# A nanobody against an HxlR-type helix-turn-helix protein

The starting design, a nanobody of 124 residues, was modelled against a bacterial HTH hxlR-type domain-containing protein. All structures and binding effects described here, however plausible, were computed rather than measured.

Target: MIEPPPEIAATLSVLGGKWKVLILWQLLGRPCRFNELRRAIDGVSQHMLTMHLRELESEGILTRTVFAEVPPRVEYALSEHGKSLGQVMKVLAEWGQLHLARQY

Starting nanobody: QVQLQESGGGLEQAGDSLRLSCAASGLIDEKSYIGWFRQAPGKEREFVAYIFLMFDLTYYTNSVKGRFTISRDNAKNTVYLQMNSLKPEDTAVYYCARTDNPPNPLKAEDYDYWGQGTQVTVSS

Predicted starting complex, target first:
Amino acid sequence: MIEPPPEIAATLSVLGGKWKVLILWQLLGRPCRFNELRRAIDGVSQHMLTMHLRELESEGILTRTVFAEVPPRVEYALSEHGKSLGQVMKVLAEWGQLHLARQY
Amino acid sequence: QVQLQESGGGLEQAGDSLRLSCAASGLIDEKSYIGWFRQAPGKEREFVAYIFLMFDLTYYTNSVKGRFTISRDNAKNTVYLQMNSLKPEDTAVYYCARTDNPPNPLKAEDYDYWGQGTQVTVSS
């Protein structure tokens, strides 16, 4: 079995897959409620979004805040650790810009 | 509702500088792309430059690299295009445009909101 270096594997566990990068992208701008994320991420099921949010929370990437209301209001936001992904996302965007420009 | 208004166009001589402004009325999101496009008479509208506000990530078409610079003033909700070393081929109507999450920020068709345009004329 061929595996990437552990540093790369750790990064892929957070950013990899179809949905997690899109979740993180939405949260880079501002905190979001569950339904805001679901509407922003075309095609994600409620089950998949729930699973990924739990996974990211358990890894310390985002926080979940429950506001006492009826019904309770729940918001997701990047933790301080999760906000450090902003620089990683910037580097990805820089490389992606070079890639897109090849098509012109 | 987002509205964009360009200003700062005018008549300049080759080698001169000019700064265009793109003022937005309404909320500009950090996830927005602000693009500058231009259209010379009888030609298609062409890409000039964009800025992705989240990272201040800029890109310039080859013919303006090193001469044009995008900047912004968050307090005034305004993006600028500084045009140095103007050439007659820079003569065009310049448009600013805005989009969120485009498939390709180089393509005019991917921008949702457009300004009215400002004329820049550069004489030799």

Numbering runs sequentially along each chain, without an antibody scheme. The nanobody's CDR2 lay along the target helix bearing M89 to A101 and also reached target W25. CDR1 met target W25 and Q26, while CDR3 touched target Y104 in a loop. Each mutant was compared with the reference, the best design up to that point.

## CDR1 and the contacts around target Q97

The first mutant changed Y to K at position 50 in CDR2, where tyrosine had lain against target Q97 and hydrogen-bonded to it. In silico, its affinity was on par with the reference. Lysine made no lasting contact, and small gains and losses appeared elsewhere, so the tyrosine's bond seemed dispensable.

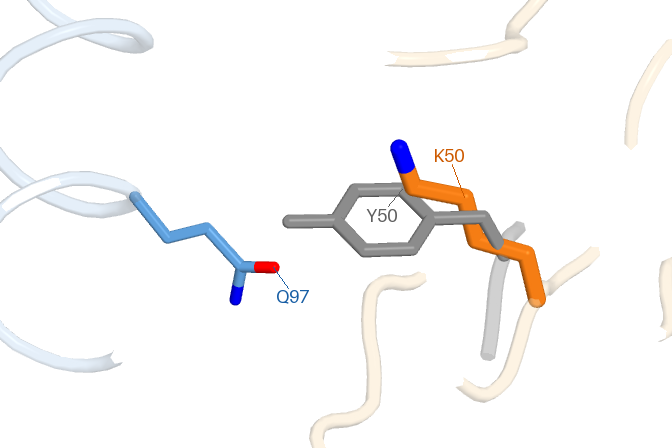
Y to K at position 50 near target Q97, with the old side chain gray, the new one orange and target residues blue. Throughout, dashed lines are the polar contacts of just the one model drawn; the text follows the consensus of the predictions, so the two can differ.

In CDR1, K to D at position 31 replaced a lysine that had rested against target W25 and Q26, hydrogen-bonding to both backbones and to the Q26 side chain. Predicted binding fell far below the reference. The mutant could not be placed reliably, perhaps because short, negative aspartate lacks both lysine's reach and its ability to donate hydrogen bonds.

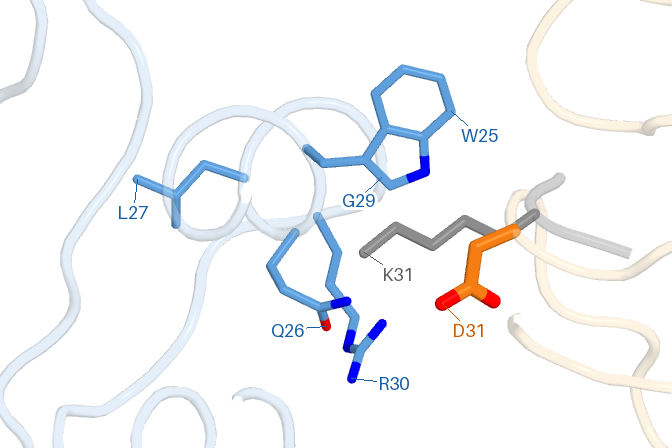
K to D at position 31, with target W25, Q26, L27, G29 and R30.

Next door, E to A at position 30 removed a glutamate with no persistent target contact. The computed outcome was no real change in binding. Alanine also stayed clear of the target, suggesting that the charge had contributed little.

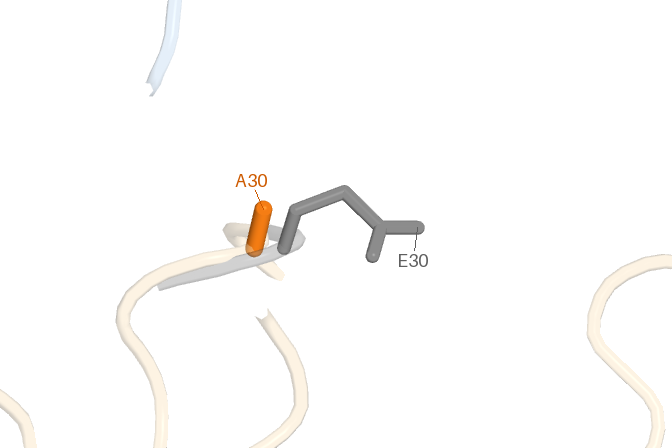
E to A at position 30, with no target residue near enough to draw.

In CDR2, Y to G at position 59 removed a ring that had leaned on target Q97 and A101. This mutant was expected to fall short of the reference in binding. No dependable arrangement emerged; glycine probably left that surface uncovered and may have loosened the backbone.

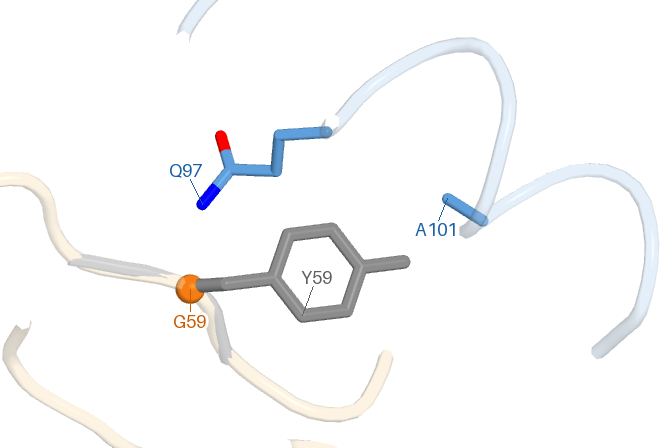
Y to G at position 59, with target Q97 and A101.

T to S at position 58 altered a CDR2 residue whose backbone hydrogen-bonded to target Q97. In silico, affinity matched the reference. Serine kept the bond, which evidently did not need threonine's methyl group.

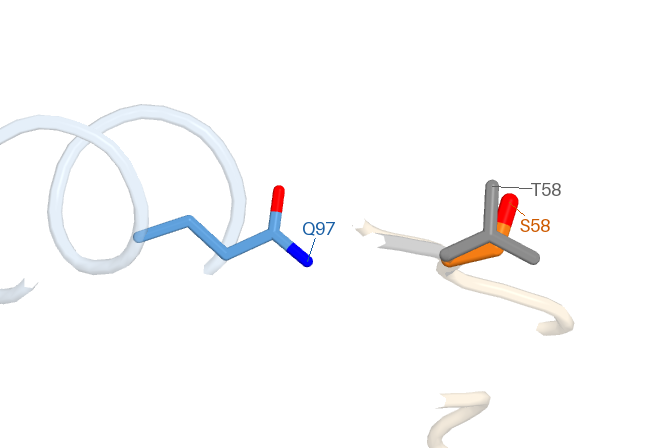
T to S at position 58, with target Q97.

## CDR2 along the target helix

F to N at position 55 replaced a ring lying across target M89, K90 and A93. Modelled binding was sharply down against the reference. The mutant found no convincing placement. A small polar amide is presumably a poor cover for methionine, alanine and the hydrocarbon stem of lysine.

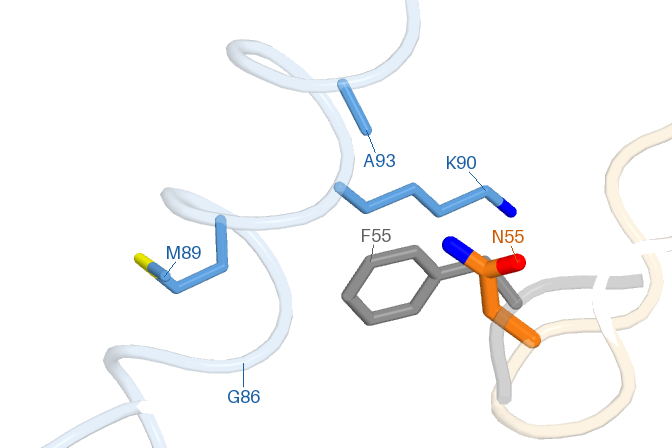
F to N at position 55, overlaid on the earlier design's pose, with target G86, M89, K90 and A93.

L to Q at position 57 exchanged a leucine nestled against target A93, E94 and Q97. The predicted outcome was a large loss of binding, and the mutant's placement was uncertain. Although two of those neighbours have polar tips, leucine had probably used their nonpolar stems, which would suit glutamine less well.

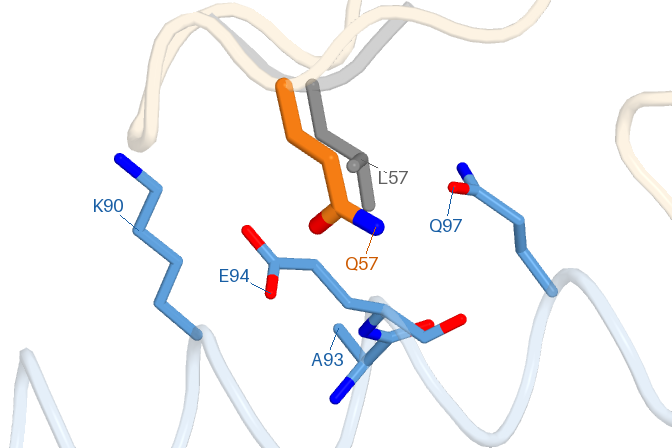
L to Q at position 57, with target K90, A93, E94 and Q97.

Position 58, with its backbone bond to target Q97, was then changed from T to L. The mutant was expected to equal the reference in binding. The bond survived again, and binder F55 added contact with target W25. With serine and leucine both tolerated, the main chain appeared to do the work here.

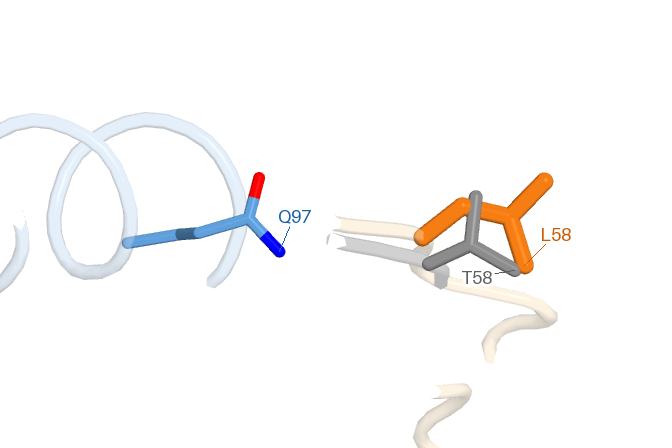
T to L at position 58, with target Q97.

## The patches at target Y104, W25 and A93

In CDR3, L to S at position 106 replaced a leucine touching target Y104. In silico, affinity stayed level with the reference. Serine made no lasting contact and binder K107 also left Y104, while binder F55 gained contact with target W25. Leucine's limited contact had apparently been worth little.

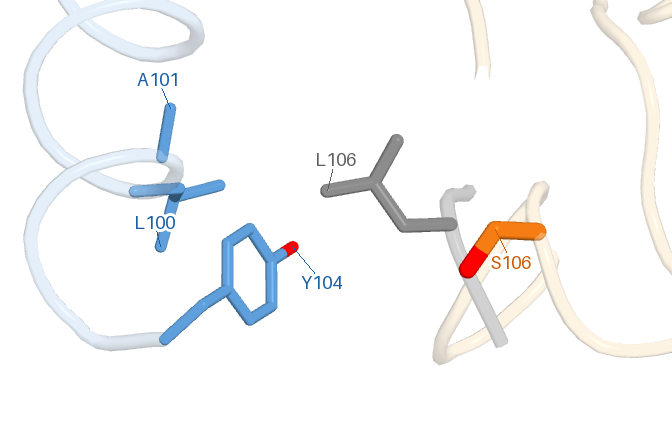
L to S at position 106, with target L100, A101 and Y104.

F to Y at position 52 added a hydroxyl to a CDR2 ring resting on target W25. Predicted binding was flat against the reference. Tyrosine kept the packing and hydrogen-bonded to W25, and binder L106 reached target A101. The new bond may only have repaid the cost of taking the hydroxyl out of water.

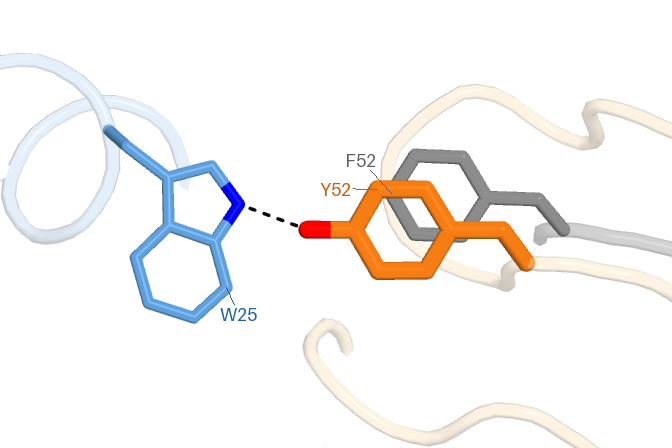
F to Y at position 52, with target W25.

L to A at position 57 shortened the side chain that met target A93, E94 and Q97. The computed outcome was a severe loss of binding, with no reliable model of the complex. Being nonpolar was apparently insufficient without the bulk to fill the space.

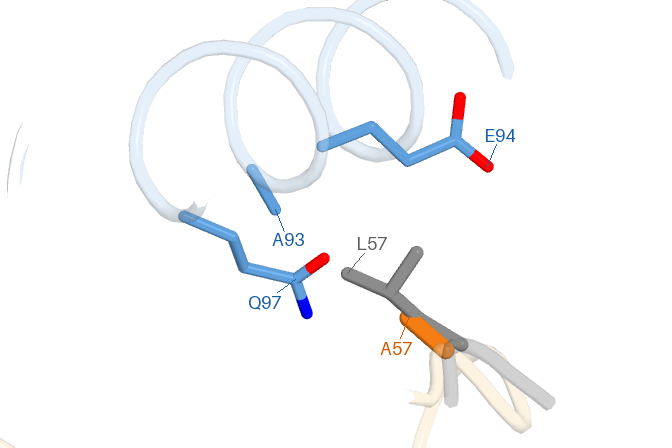
L to A at position 57, with target A93, E94 and Q97.

L to Y at position 57 put an aromatic ring in place of the leucine facing the same three target residues. This mutant was expected to fall far short of the reference in binding. It too lacked a trustworthy placement. Polar, smaller and larger replacements had all fared badly, suggesting a site closely matched to leucine's size and nonpolar shape.

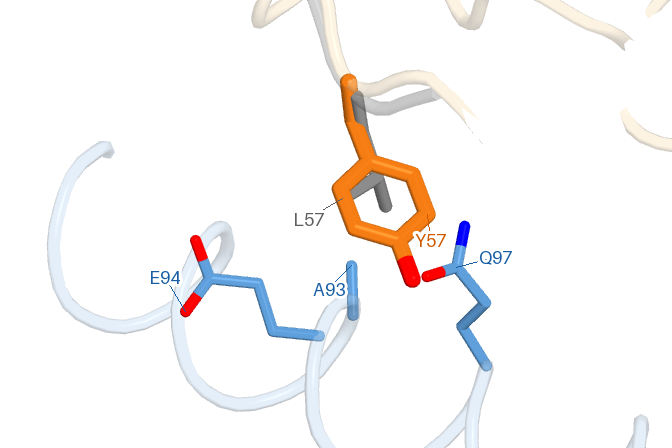
L to Y at position 57, overlaid on the earlier design's pose, with target A93, E94 and Q97.

L to F at position 106 enlarged the CDR3 residue that had touched only target Y104. In silico, affinity improved over the reference. Phenylalanine spanned target L100, A101 and Y104, although binder M54 lost contact with target L28. The broad ring probably covered a hydrophobic patch that leucine had only grazed, which would also explain why serine had cost so little. This mutant became the reference.

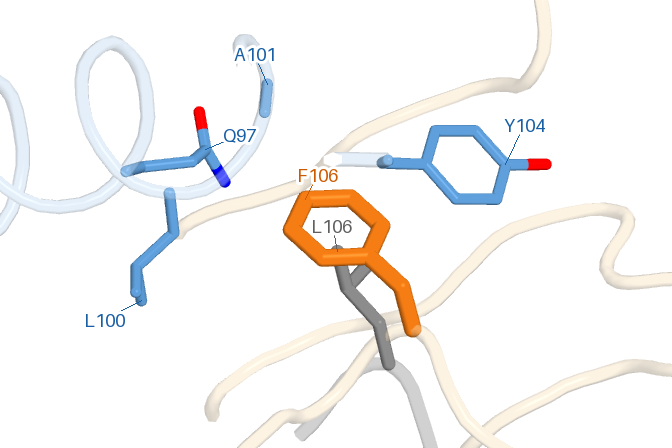
L to F at position 106, with target Q97, L100, A101 and Y104.

## The CDR1 edge and the surface around target A101

With F106 in place, E to P at position 30 replaced the glutamate that had stood clear of the target. Modelled binding was essentially unchanged from the reference. Proline formed no stable contact either, so this position seemed to tolerate even a constrained backbone.

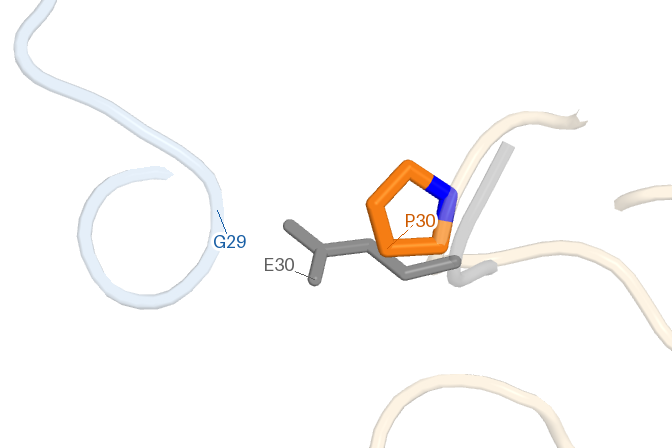
E to P at position 30, with target G29.

Y to P at position 59 replaced the ring lying against target Q97 and A101. The predicted outcome was a loss of binding. Proline touched only Q97, and that target residue lost both its packing with binder L57 and its hydrogen bond to the backbone of binder T58. Besides covering less surface, proline may have distorted the neighbouring chain.

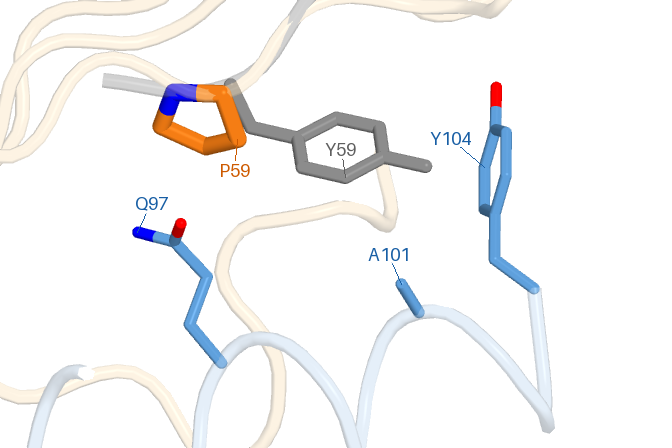
Y to P at position 59, with target Q97, A101 and Y104.

Y to K at position 59 exchanged the same ring for a long, flexible chain. The mutant was expected to bind less well than the reference. Lysine retained target Q97 but missed A101. Taken with glycine and proline, this suggested that the site favored a broad side chain spanning both.

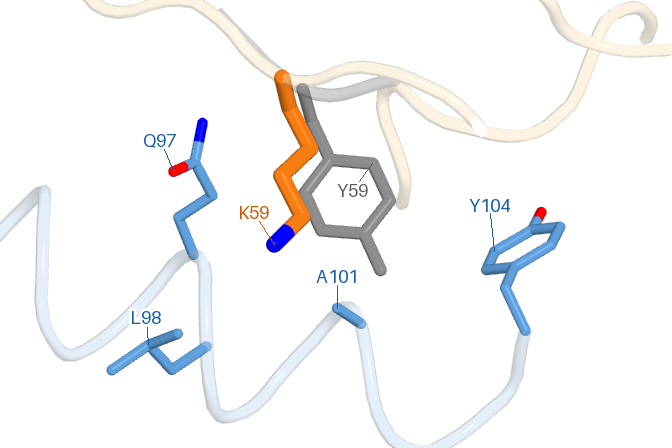
Y to K at position 59, with target Q97, L98, A101 and Y104.

## Target W25 and the CDR3 contact

F to L at position 52 replaced the ring on target W25 with a smaller aliphatic group. In silico, affinity rose above the reference. Leucine only brushed W25, but binder M54 regained target L28 and binder K31 gained packing against target Q26. Leucine's own contacts did not explain the result; possibly it let its neighbours settle closer than either aromatic ring had. This mutant, carrying L52 and F106, became the reference.

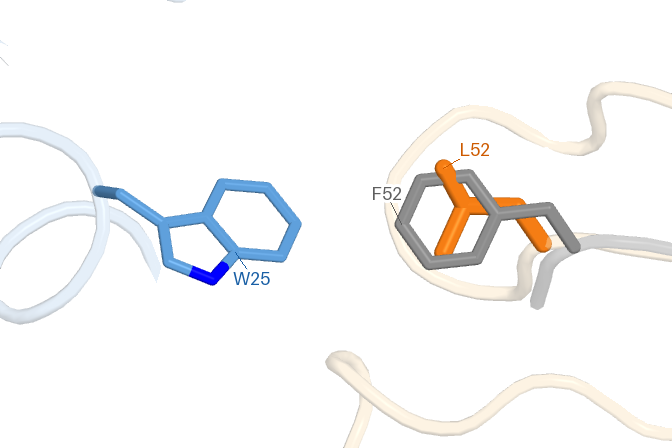
F to L at position 52, with target W25.

F to P at position 106 removed the ring spanning target L100, A101 and Y104. Predicted binding was down against the reference. Proline made no sustained contact. Target Y104 lost its packing with framework F47 and its hydrogen bond to framework T61, and binder Y59 left target A101. Binder N104 moved against target L100 and Y104, and binder P105 against Y104, but these contacts apparently could not replace the ring's coverage.

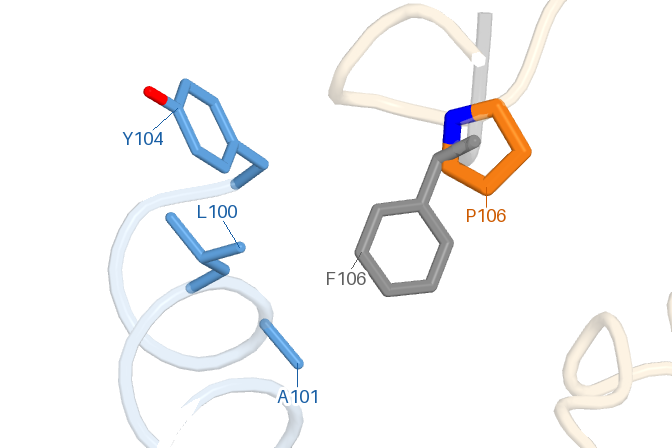
F to P at position 106, with target L100, A101 and Y104.

## The assembled interface

The best design combined two substitutions, L to F at position 106 and F to L at position 52. It was predicted to bind far better than the starting nanobody, and its interface was modelled with confidence.

Final nanobody: QVQLQESGGGLEQAGDSLRLSCAASGLIDEKSYIGWFRQAPGKEREFVAYILLMFDLTYYTNSVKGRFTISRDNAKNTVYLQMNSLKPEDTAVYYCARTDNPPNPFKAEDYDYWGQGTQVTVSS

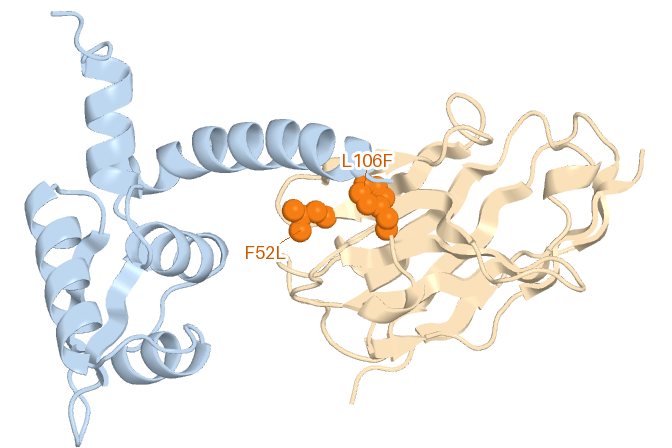
The whole final complex, with the target pale blue, the binder pale orange and the side chains changed from the start as orange spheres.

## What the target wants

The predictions favor a binder that covers the target helix with well-fitted nonpolar side chains. Binder positions 55 and 57 carry the centre, with phenylalanine over target M89, K90 and A93 and leucine against A93, E94 and Q97. At one end, binder K31 supplies reach and hydrogen bonding near target W25 and Q26, and leucine is preferred to an aromatic ring at position 52. At the other, binder Y59 and F106 provide broad rings across target Q97, L100, A101 and Y104.

Binder position 58 appears to need only its backbone bond, while positions 30 and 50 tolerated the replacements tried. The predictions argue against aspartate at 31, a small polar residue at 55, changes in size or polarity at 57, and loss of the rings at 59 and 106.